The target is a lipoyl-binding domain-containing protein from Actinomycetes bacterium.

Target sequence: MASLIEHGEDLLVPERMIVAPGVGVFRTIGLNENSKLEAGQTVGMLDGPGTSVPIVSPFSGNLTSIIVEDGERLREGQPVAWLRVN

Starting nanobody, numbered sequentially along the chain: QVQLVETGGGLVQAGGSLRLSCAASGRISSNYVMAWFRQAPGTEREFVALIYRDGSAKYADSVKGRFVISRDNDKNMAYLQMNSLKSEDTAIYYCGAFDLDGSDGPSKYAVEIYWGQGTQVTVSS

Structure prediction before any mutation:
Amino acid sequence: MASLIEHGEDLLVPERMIVAPGVGVFRTIGLNENSKLEAGQTVGMLDGPGTSVPIVSPFSGNLTSIIVEDGERLREGQPVAWLRVN
Amino acid sequence: QVQLVETGGGLVQAGGSLRLSCAASGRISSNYVMAWFRQAPGTEREFVALIYRDGSAKYADSVKGRFVISRDNDKNMAYLQMNSLKSEDTAIYYCGAFDLDGSDGPSKYAVEIYWGQGTQVTVSS
């Protein structure tokens, strides 16, 4: 099949990796895979000393998976969740 | 722009092993995560493994203990060693990369993923 996609060019797809906004402990909020997300929606919490910061998706789409576990200590920029943007 | 080329796919018998390679080229920042995803027919593309520049790695539960991701920063290569393969591992495997310094919107909380064209892995029973 001879399309531009198959001629060795990179594919760009509407997926994004949501990353941790800082250091902290990840807390699940019980979202299921393939949940529909709205822009600004919280996908989990990041707990620090005396703080709890929402990890949010800036895009609407479908949550494909969360790739961190409840209680996992995250580093800033650590990938948390992958979504397909609609 | 970043270009990714996967190699190493093929047909392998269940219980066997296969090693995938991904070459990245183009404008690559110093803070790039490299990753593998896969997609079987009729399913969504799913996360398999990722590796930071410092060599720290993370795996999907379905592949922990069987797959090992590694990278060679000087060559901009990532590798996926797949052991104890099962028929459920049959999929197109995509190399992905994303730039932790390349954020841009109103926050750095979501970054674009660059994809290769994929390489087929077929595990026969």
């Amino acid at each position: 099949m001879a399309s531009l996609i198959e001629h060795g060019e990179d594919l760009l797809v509407p997926e994004r990796m949501i990353v941790a906004p800082g250091v902290g402990v990840f807390r699940t909020i019980g979202l299921n895979e393939n949940s529909k997300l709205e822009a600004g929606q919280t996908v989990g919490m990041l707990d620090g000393p005396g703080t709890s910061v929402p990890i949010v998706s800036p895009f609407s789409g479908n949550l494909t998976s969360i790739i961190v576990e409840d209680g996992e200590r995250l580093r800033e920029g650590q990938p948390v969740a992958w979504l397909r943007v609609n | 722009q970043v270009q990714l080329v996967e190699t190493g796919g093929g047909l392998v018998q269940a219980g066997g092993s296969l090693r995938l390679s991904c070459a990245a080229s183009g404008r690559i920042s110093s803070n790039y995560v490299m990753a593998w995803f896969r997609q079987a027919p009729g399913t969504e593309r799913e996360f398999v493994a990722l590796i930071y520049r410092d060599g720290s790695a993370k795996y999907a539960d379905s592949v922990k203990g069987r797959f090992v991701i590694s990278r060679d920063n000087d060559k901009n290569m990532a590798y996926l060693q797949m052991n104890s393969l099962k028929s459920e591992d049959t999929a197109i495997y995509y190399c992905g990369a994303f730039d932790l310094d390349g954020s841009d919107g109103p926050s750095k909380y979501a970054v674009e993923i660059y994809w290769g064209q994929g390489t087929q892995v077929t595990v026969s029973s």

Every structure and binding outcome here is predicted, not measured.

Problem: What does A110G, in the binder's CDR3, do to predicted binding?

Solution: Predicted binding is essentially unchanged, so the starting design remains the baseline. Ala110 rests against target Pro58 and Phe59, whereas glycine only grazes them and Met17. The methyl group appears to contribute little.

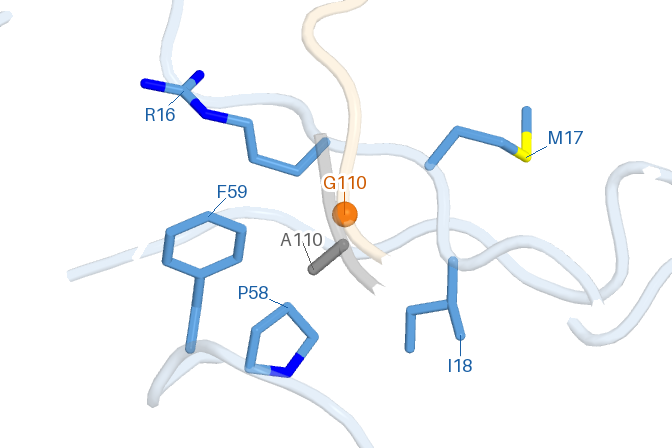
A110G near target Met17, Pro58 and Phe59, with the old side chain gray, the new one orange and target residues blue. The close-ups each come from a single predicted structure, whose polar contacts are dashed; the discussion ignores those that don't recur across predictions.

Problem: How does Y109V, next door in CDR3, compare?

Solution: It ranks about the same and is not kept. Valine trades tyrosine's contact with target Pro21 for one with Pro58, while the main-chain hydrogen bond to target Val19 survives. One contact may compensate for the other.

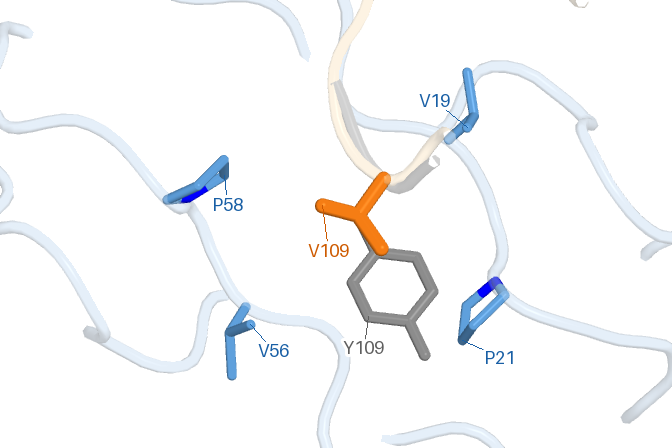
Y109V with target Val19, Pro21 and Pro58.

Problem: What happens when D54M in CDR2 joins F98K and E112D in CDR3?

Solution: The calculation strongly disfavors this variant and cannot place it reliably on the target. In the baseline, binder Asp54 forms a salt bridge with target Arg75, Phe98 covers target Met17 and Pro79, and Glu112 leans on target Arg16. Removing a charge pair while putting lysine on a nonpolar patch is plausibly costly, but the effects cannot be separated.

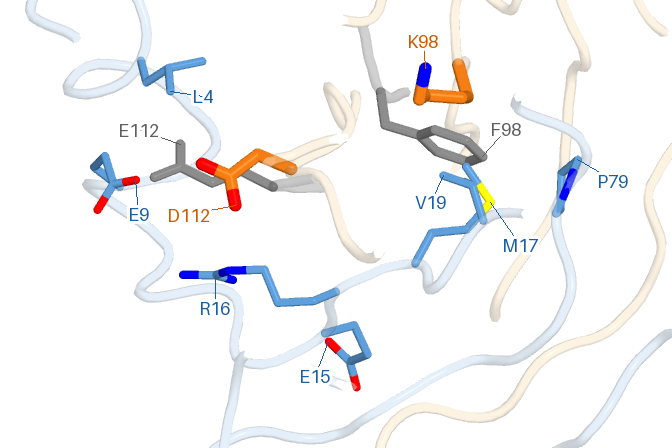
E112D and F98K with target Arg16, Met17 and Pro79.

Problem: How does S56P in CDR2 fare?

Solution: It outperforms the baseline in silico and is carried forward. Serine and proline both merely brush target Arg75, so contacts do not explain the gain. Proline restricts the backbone and might steady the loop.

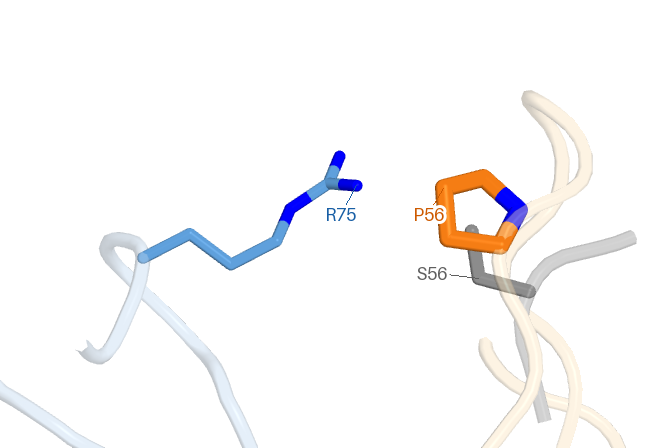
S56P beside target Arg75.

Problem: What comes of a larger CDR2 side chain, L50Y?

Solution: Predicted binding is improved, and Tyr50 joins Pro56 in the baseline. Leucine touches target Pro79; tyrosine keeps that contact, reaches Ile67 and hydrogen-bonds to Gln78. A ring with a polar tip seems well matched to this mixed surface. Elsewhere a few packing contacts go, but binder Ala110 and Ile113 gain backbone hydrogen bonds to target Arg16 and Glu15, respectively.

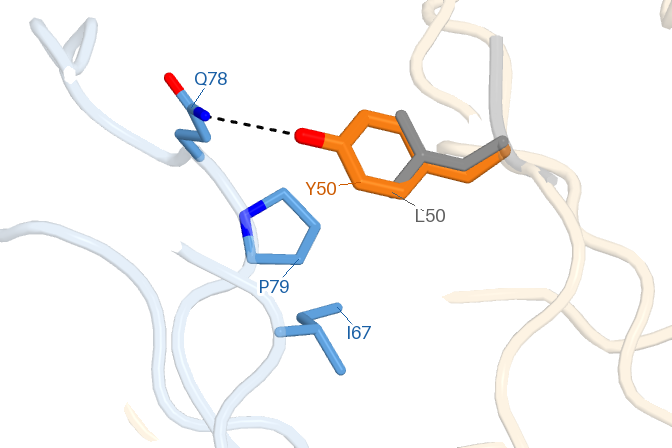
L50Y with target Ile67, Gln78 and Pro79.

Problem: How does CDR3 respond to the positive charge of V111K?

Solution: The variant ranks far lower. Val111 shares a main-chain hydrogen bond with Met17 in a target strand; lysine loses it and only skims target Leu11. The nanobody shifts, taking its Tyr52 and Phe98 off target Pro79. Valine's preference for extended backbones may help hold this pairing in register.

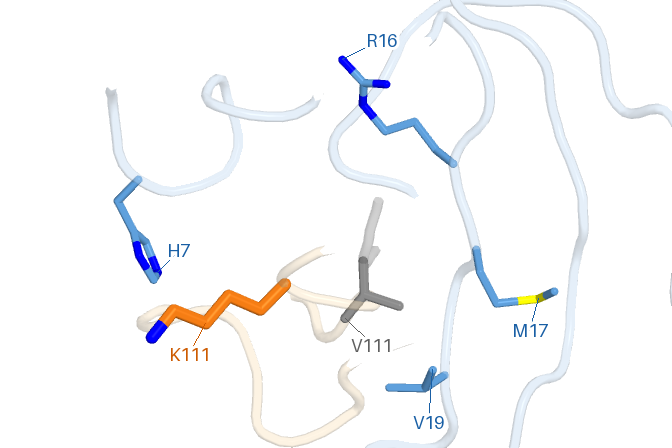
V111K with target Arg16, Met17 and Val19.

Problem: Does the modest CDR3 replacement S107N matter?

Solution: It is computed to be unfavorable, so serine stays. The side chain's contact moves from target Phe59 to Pro58, and binder Ala110 loses its backbone hydrogen bond to target Arg16. A small disturbance of the loop may be responsible.

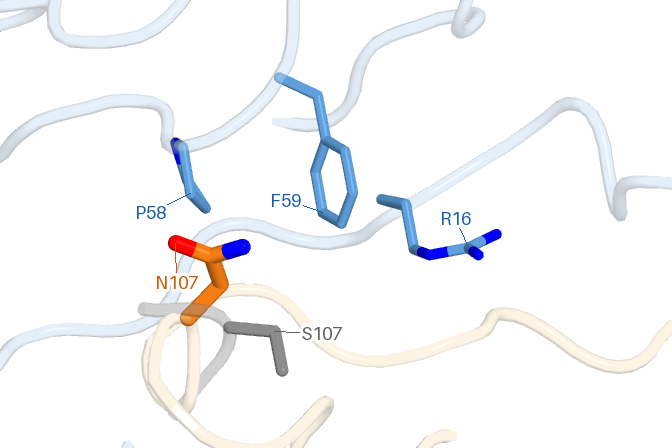
S107N with target Arg16, Pro58 and Phe59.

Problem: What about Y50W in CDR2 together with P106D and Y109D in CDR3?

Solution: This combination underperforms badly in silico. Trp50 lies against target Gln78 and Pro79 but lacks tyrosine's hydrogen bond and its reach to Ile67. Binder position 106 hardly meets the target either way. Asp109 keeps the main-chain bond to target Val19 but swaps packing against Val19 and Pro21 for Pro58. No single replacement can be blamed.

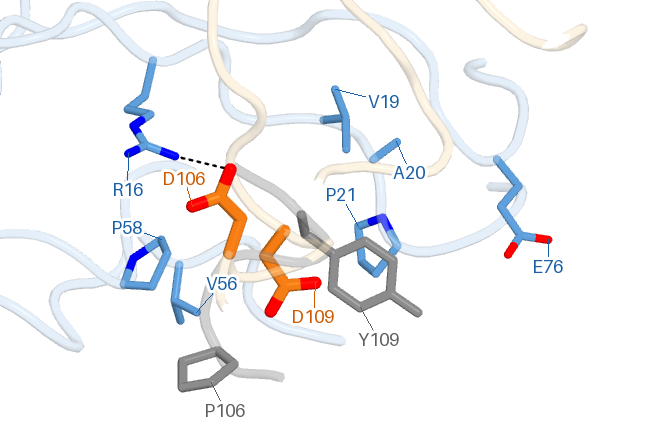
Y109D and P106D with target Arg16, Val19, Pro21 and Pro58.

Problem: What does one added hydroxyl, F98Y in CDR3, change?

Solution: Predicted binding is sharply reduced. Both rings sit on target Met17 and Pro79, so the direct contacts say little about why, although the bond from binder Ala110 to target Arg16 disappears. The hydroxyl may be costly to bury on this nonpolar patch.

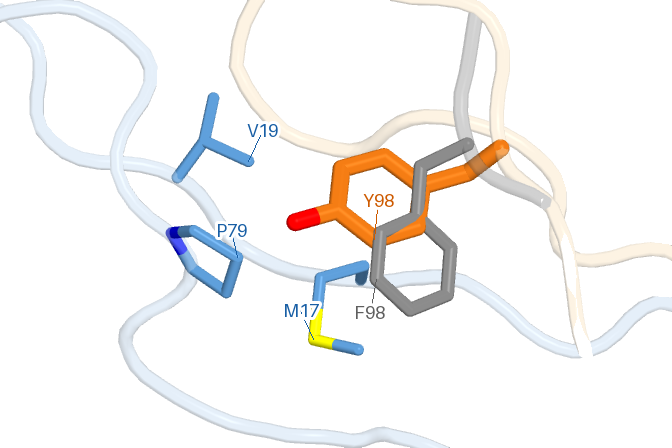
F98Y with target Met17, Val19 and Pro79.

Problem: Where does a variant with Y52L and P56R in CDR2, plus V111E in CDR3, rank?

Solution: It ranks much lower than the baseline. Leu52 gives up most of tyrosine's contact with target Arg75, Gln78 and Pro79. Arg56 hydrogen-bonds to target Gln78 but brings its positive charge close to Arg75. Glu111 loses the main-chain bond to target Met17, and the nanobody shifts. The resemblance to V111K makes position 111 a suspect, without isolating it.

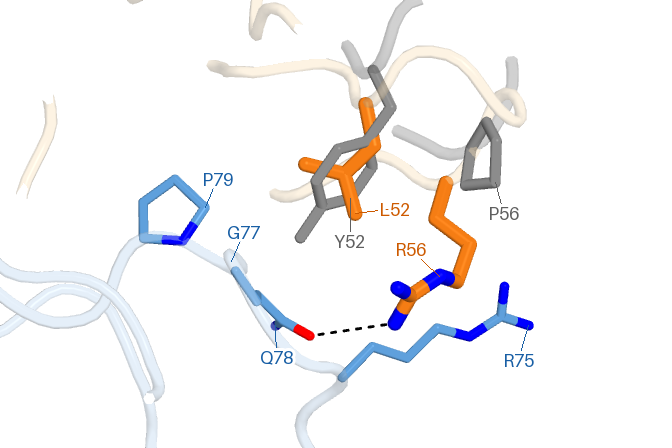
Y52L and P56R with target Arg75, Gln78 and Pro79.

Problem: What follows from removing a CDR3 hydroxyl with Y109F?

Solution: The replacement is disfavored by the calculation. Phe109 retains the main-chain bond to target Val19 but no longer nestles against Val19 and Pro21. Target Arg16 gains a salt bridge with binder Asp104 and loses its bond to binder Ala110. Valine was tolerated here in the starting design, so the cost may lie in uncompensated packing more than in the hydroxyl itself.

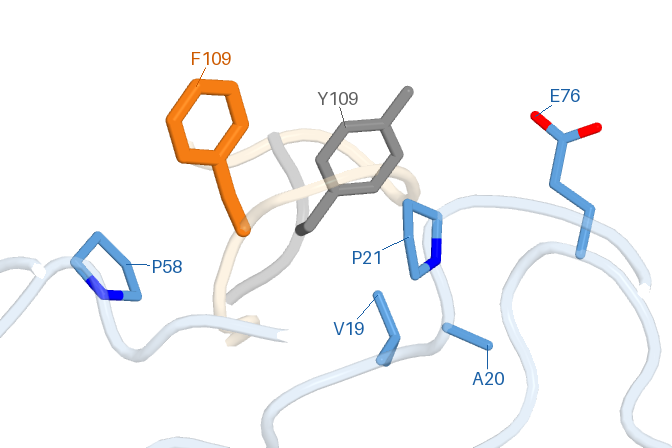
Y109F with target Val19, Pro21 and Glu76.

Problem: How does D54S in CDR2 affect the prediction?

Solution: Predicted binding is reduced, and the baseline stands. Short, neutral serine scarcely reaches target Arg75 and cannot reproduce aspartate's salt bridge, the likeliest cause. Binder Ser107 also leaves target Phe59, and Ala110 loses its bond to target Arg16.

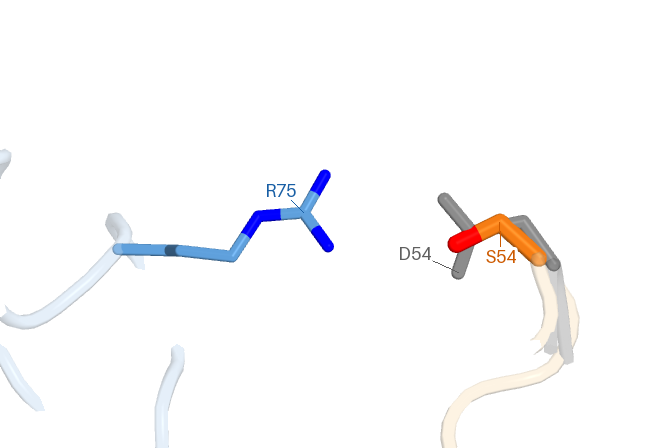
D54S beside target Arg75.

Problem: What results from Y52L in CDR2 with L100T and S107D in CDR3?

Solution: The trio is favored by the calculation and enters the baseline. Leu52 makes less contact than tyrosine, only brushing target Arg75 and Pro79. Thr100 settles against target Gly77, which leucine hardly touched, and Asp107 keeps serine's contact with target Phe59. Binder Tyr109 gains a hydrogen bond to target Glu76, while binder Glu112 leaves target Arg16. A closer fit to the target's Glu76–Gly77 loop may outweigh the losses, but the credit belongs to the set.

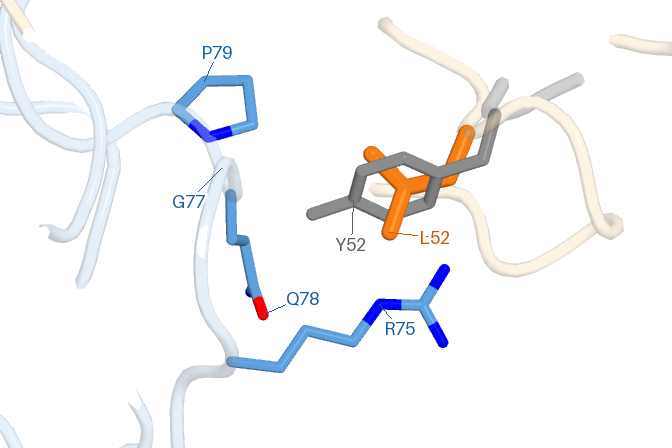
Y52L with target Arg75, Gly77, Gln78 and Pro79.

Problem: How does F98Y behave on this updated baseline?

Solution: It underperforms in silico, though less severely than before. Tyr98 adds target Val19 to its contacts with Met17 and Pro79, and binder Lys58 gains a hydrogen bond to the backbone of target Ile67. These additions do not explain the drop, which again hints at a poorly accommodated hydroxyl.

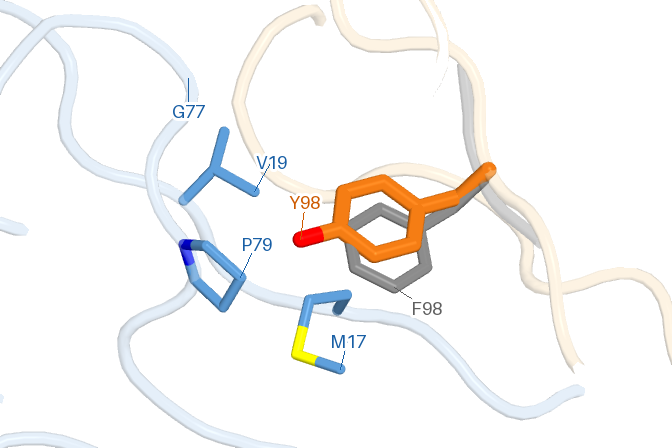
F98Y with target Met17, Val19, Gly77 and Pro79.

Problem: And what does V111K do in the same setting?

Solution: It is computed to be highly unfavorable. Val111 now offers target Met17 both packing and a main-chain bond, whereas lysine finds no stable partner. The nanobody moves, pulling its Phe98 from target Pro79 and its Thr100 from target Gly77. Long, charged side chains seem to unsettle the pairing here.

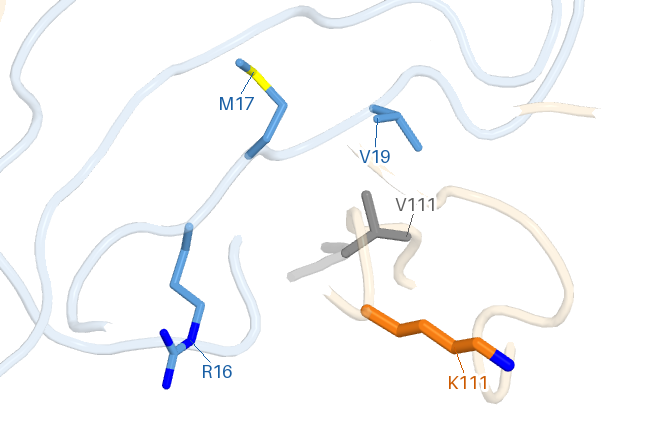
V111K near target Arg16, Met17 and Val19.

Problem: What is the effect of a nonpolar CDR2 replacement, D54L?

Solution: The variant ranks lower, so aspartate stays. Leucine forfeits the salt bridge to target Arg75 and makes no lasting contact, although binder Glu112 returns to target Arg16. With serine also disfavored, the negative charge appears to be what matters.

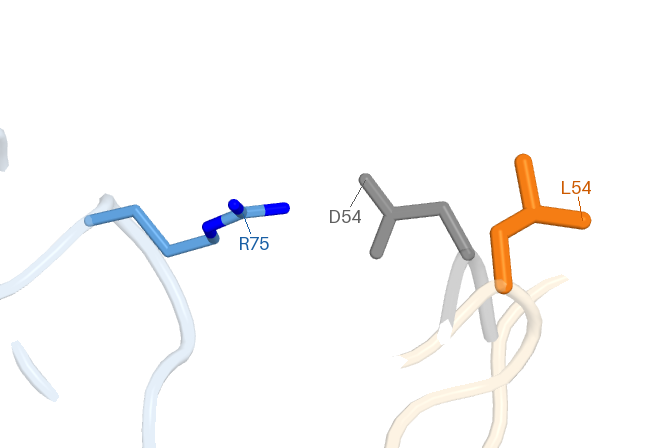
D54L beside target Arg75.

The best design overall carries L50Y, Y52L, S56P, L100T and S107D. It ranks far higher than the start, and its interface is predicted with confidence.

Final sequence: QVQLVETGGGLVQAGGSLRLSCAASGRISSNYVMAWFRQAPGTEREFVAYILRDGPAKYADSVKGRFVISRDNDKNMAYLQMNSLKSEDTAIYYCGAFDTDGSDGPDKYAVEIYWGQGTQVTVSS

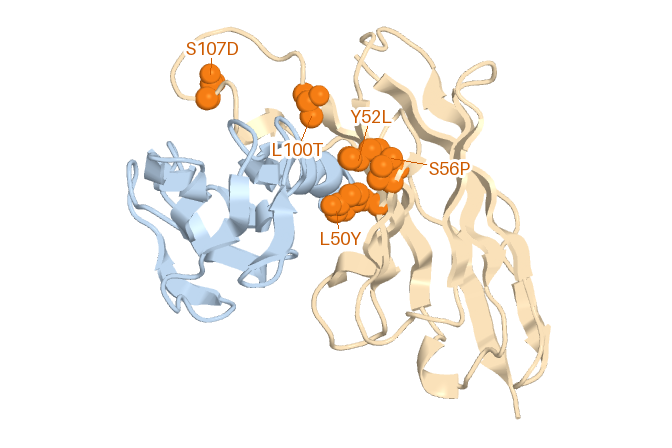
The final complex, with the target pale blue, the binder pale orange and side chains that differ from the start as orange spheres.

The predictions favor a binder whose CDR3 runs along the target's strand, with binder Tyr109, Val111 and Ile113 bonding backbone to backbone with target Val19, Met17 and Glu15. Valine is preferred over lysine at 111. Tyrosine at 109 adds packing and a hydrogen bond to target Glu76, while the methyl at 110 seems dispensable.

Around that pairing, the modelled interface favors a plain phenyl ring at binder 98 over target Met17 and Pro79, a tyrosine at 50 spanning target Ile67, Gln78 and Pro79, and an aspartate at 54 facing target Arg75. Binder Pro56 is favored too, as are Leu52, Thr100 and Asp107 as a group. Framework residues Phe37, Arg45 and Trp115 surround target Trp82, though no variant tests them.

The predictions argue against charge at binder 111, a hydroxyl on the ring at 98, neutral residues at 54, asparagine at 107 and phenylalanine at 109. They favor side chains that match the local chemistry while keeping CDR3 in register with the target's strand.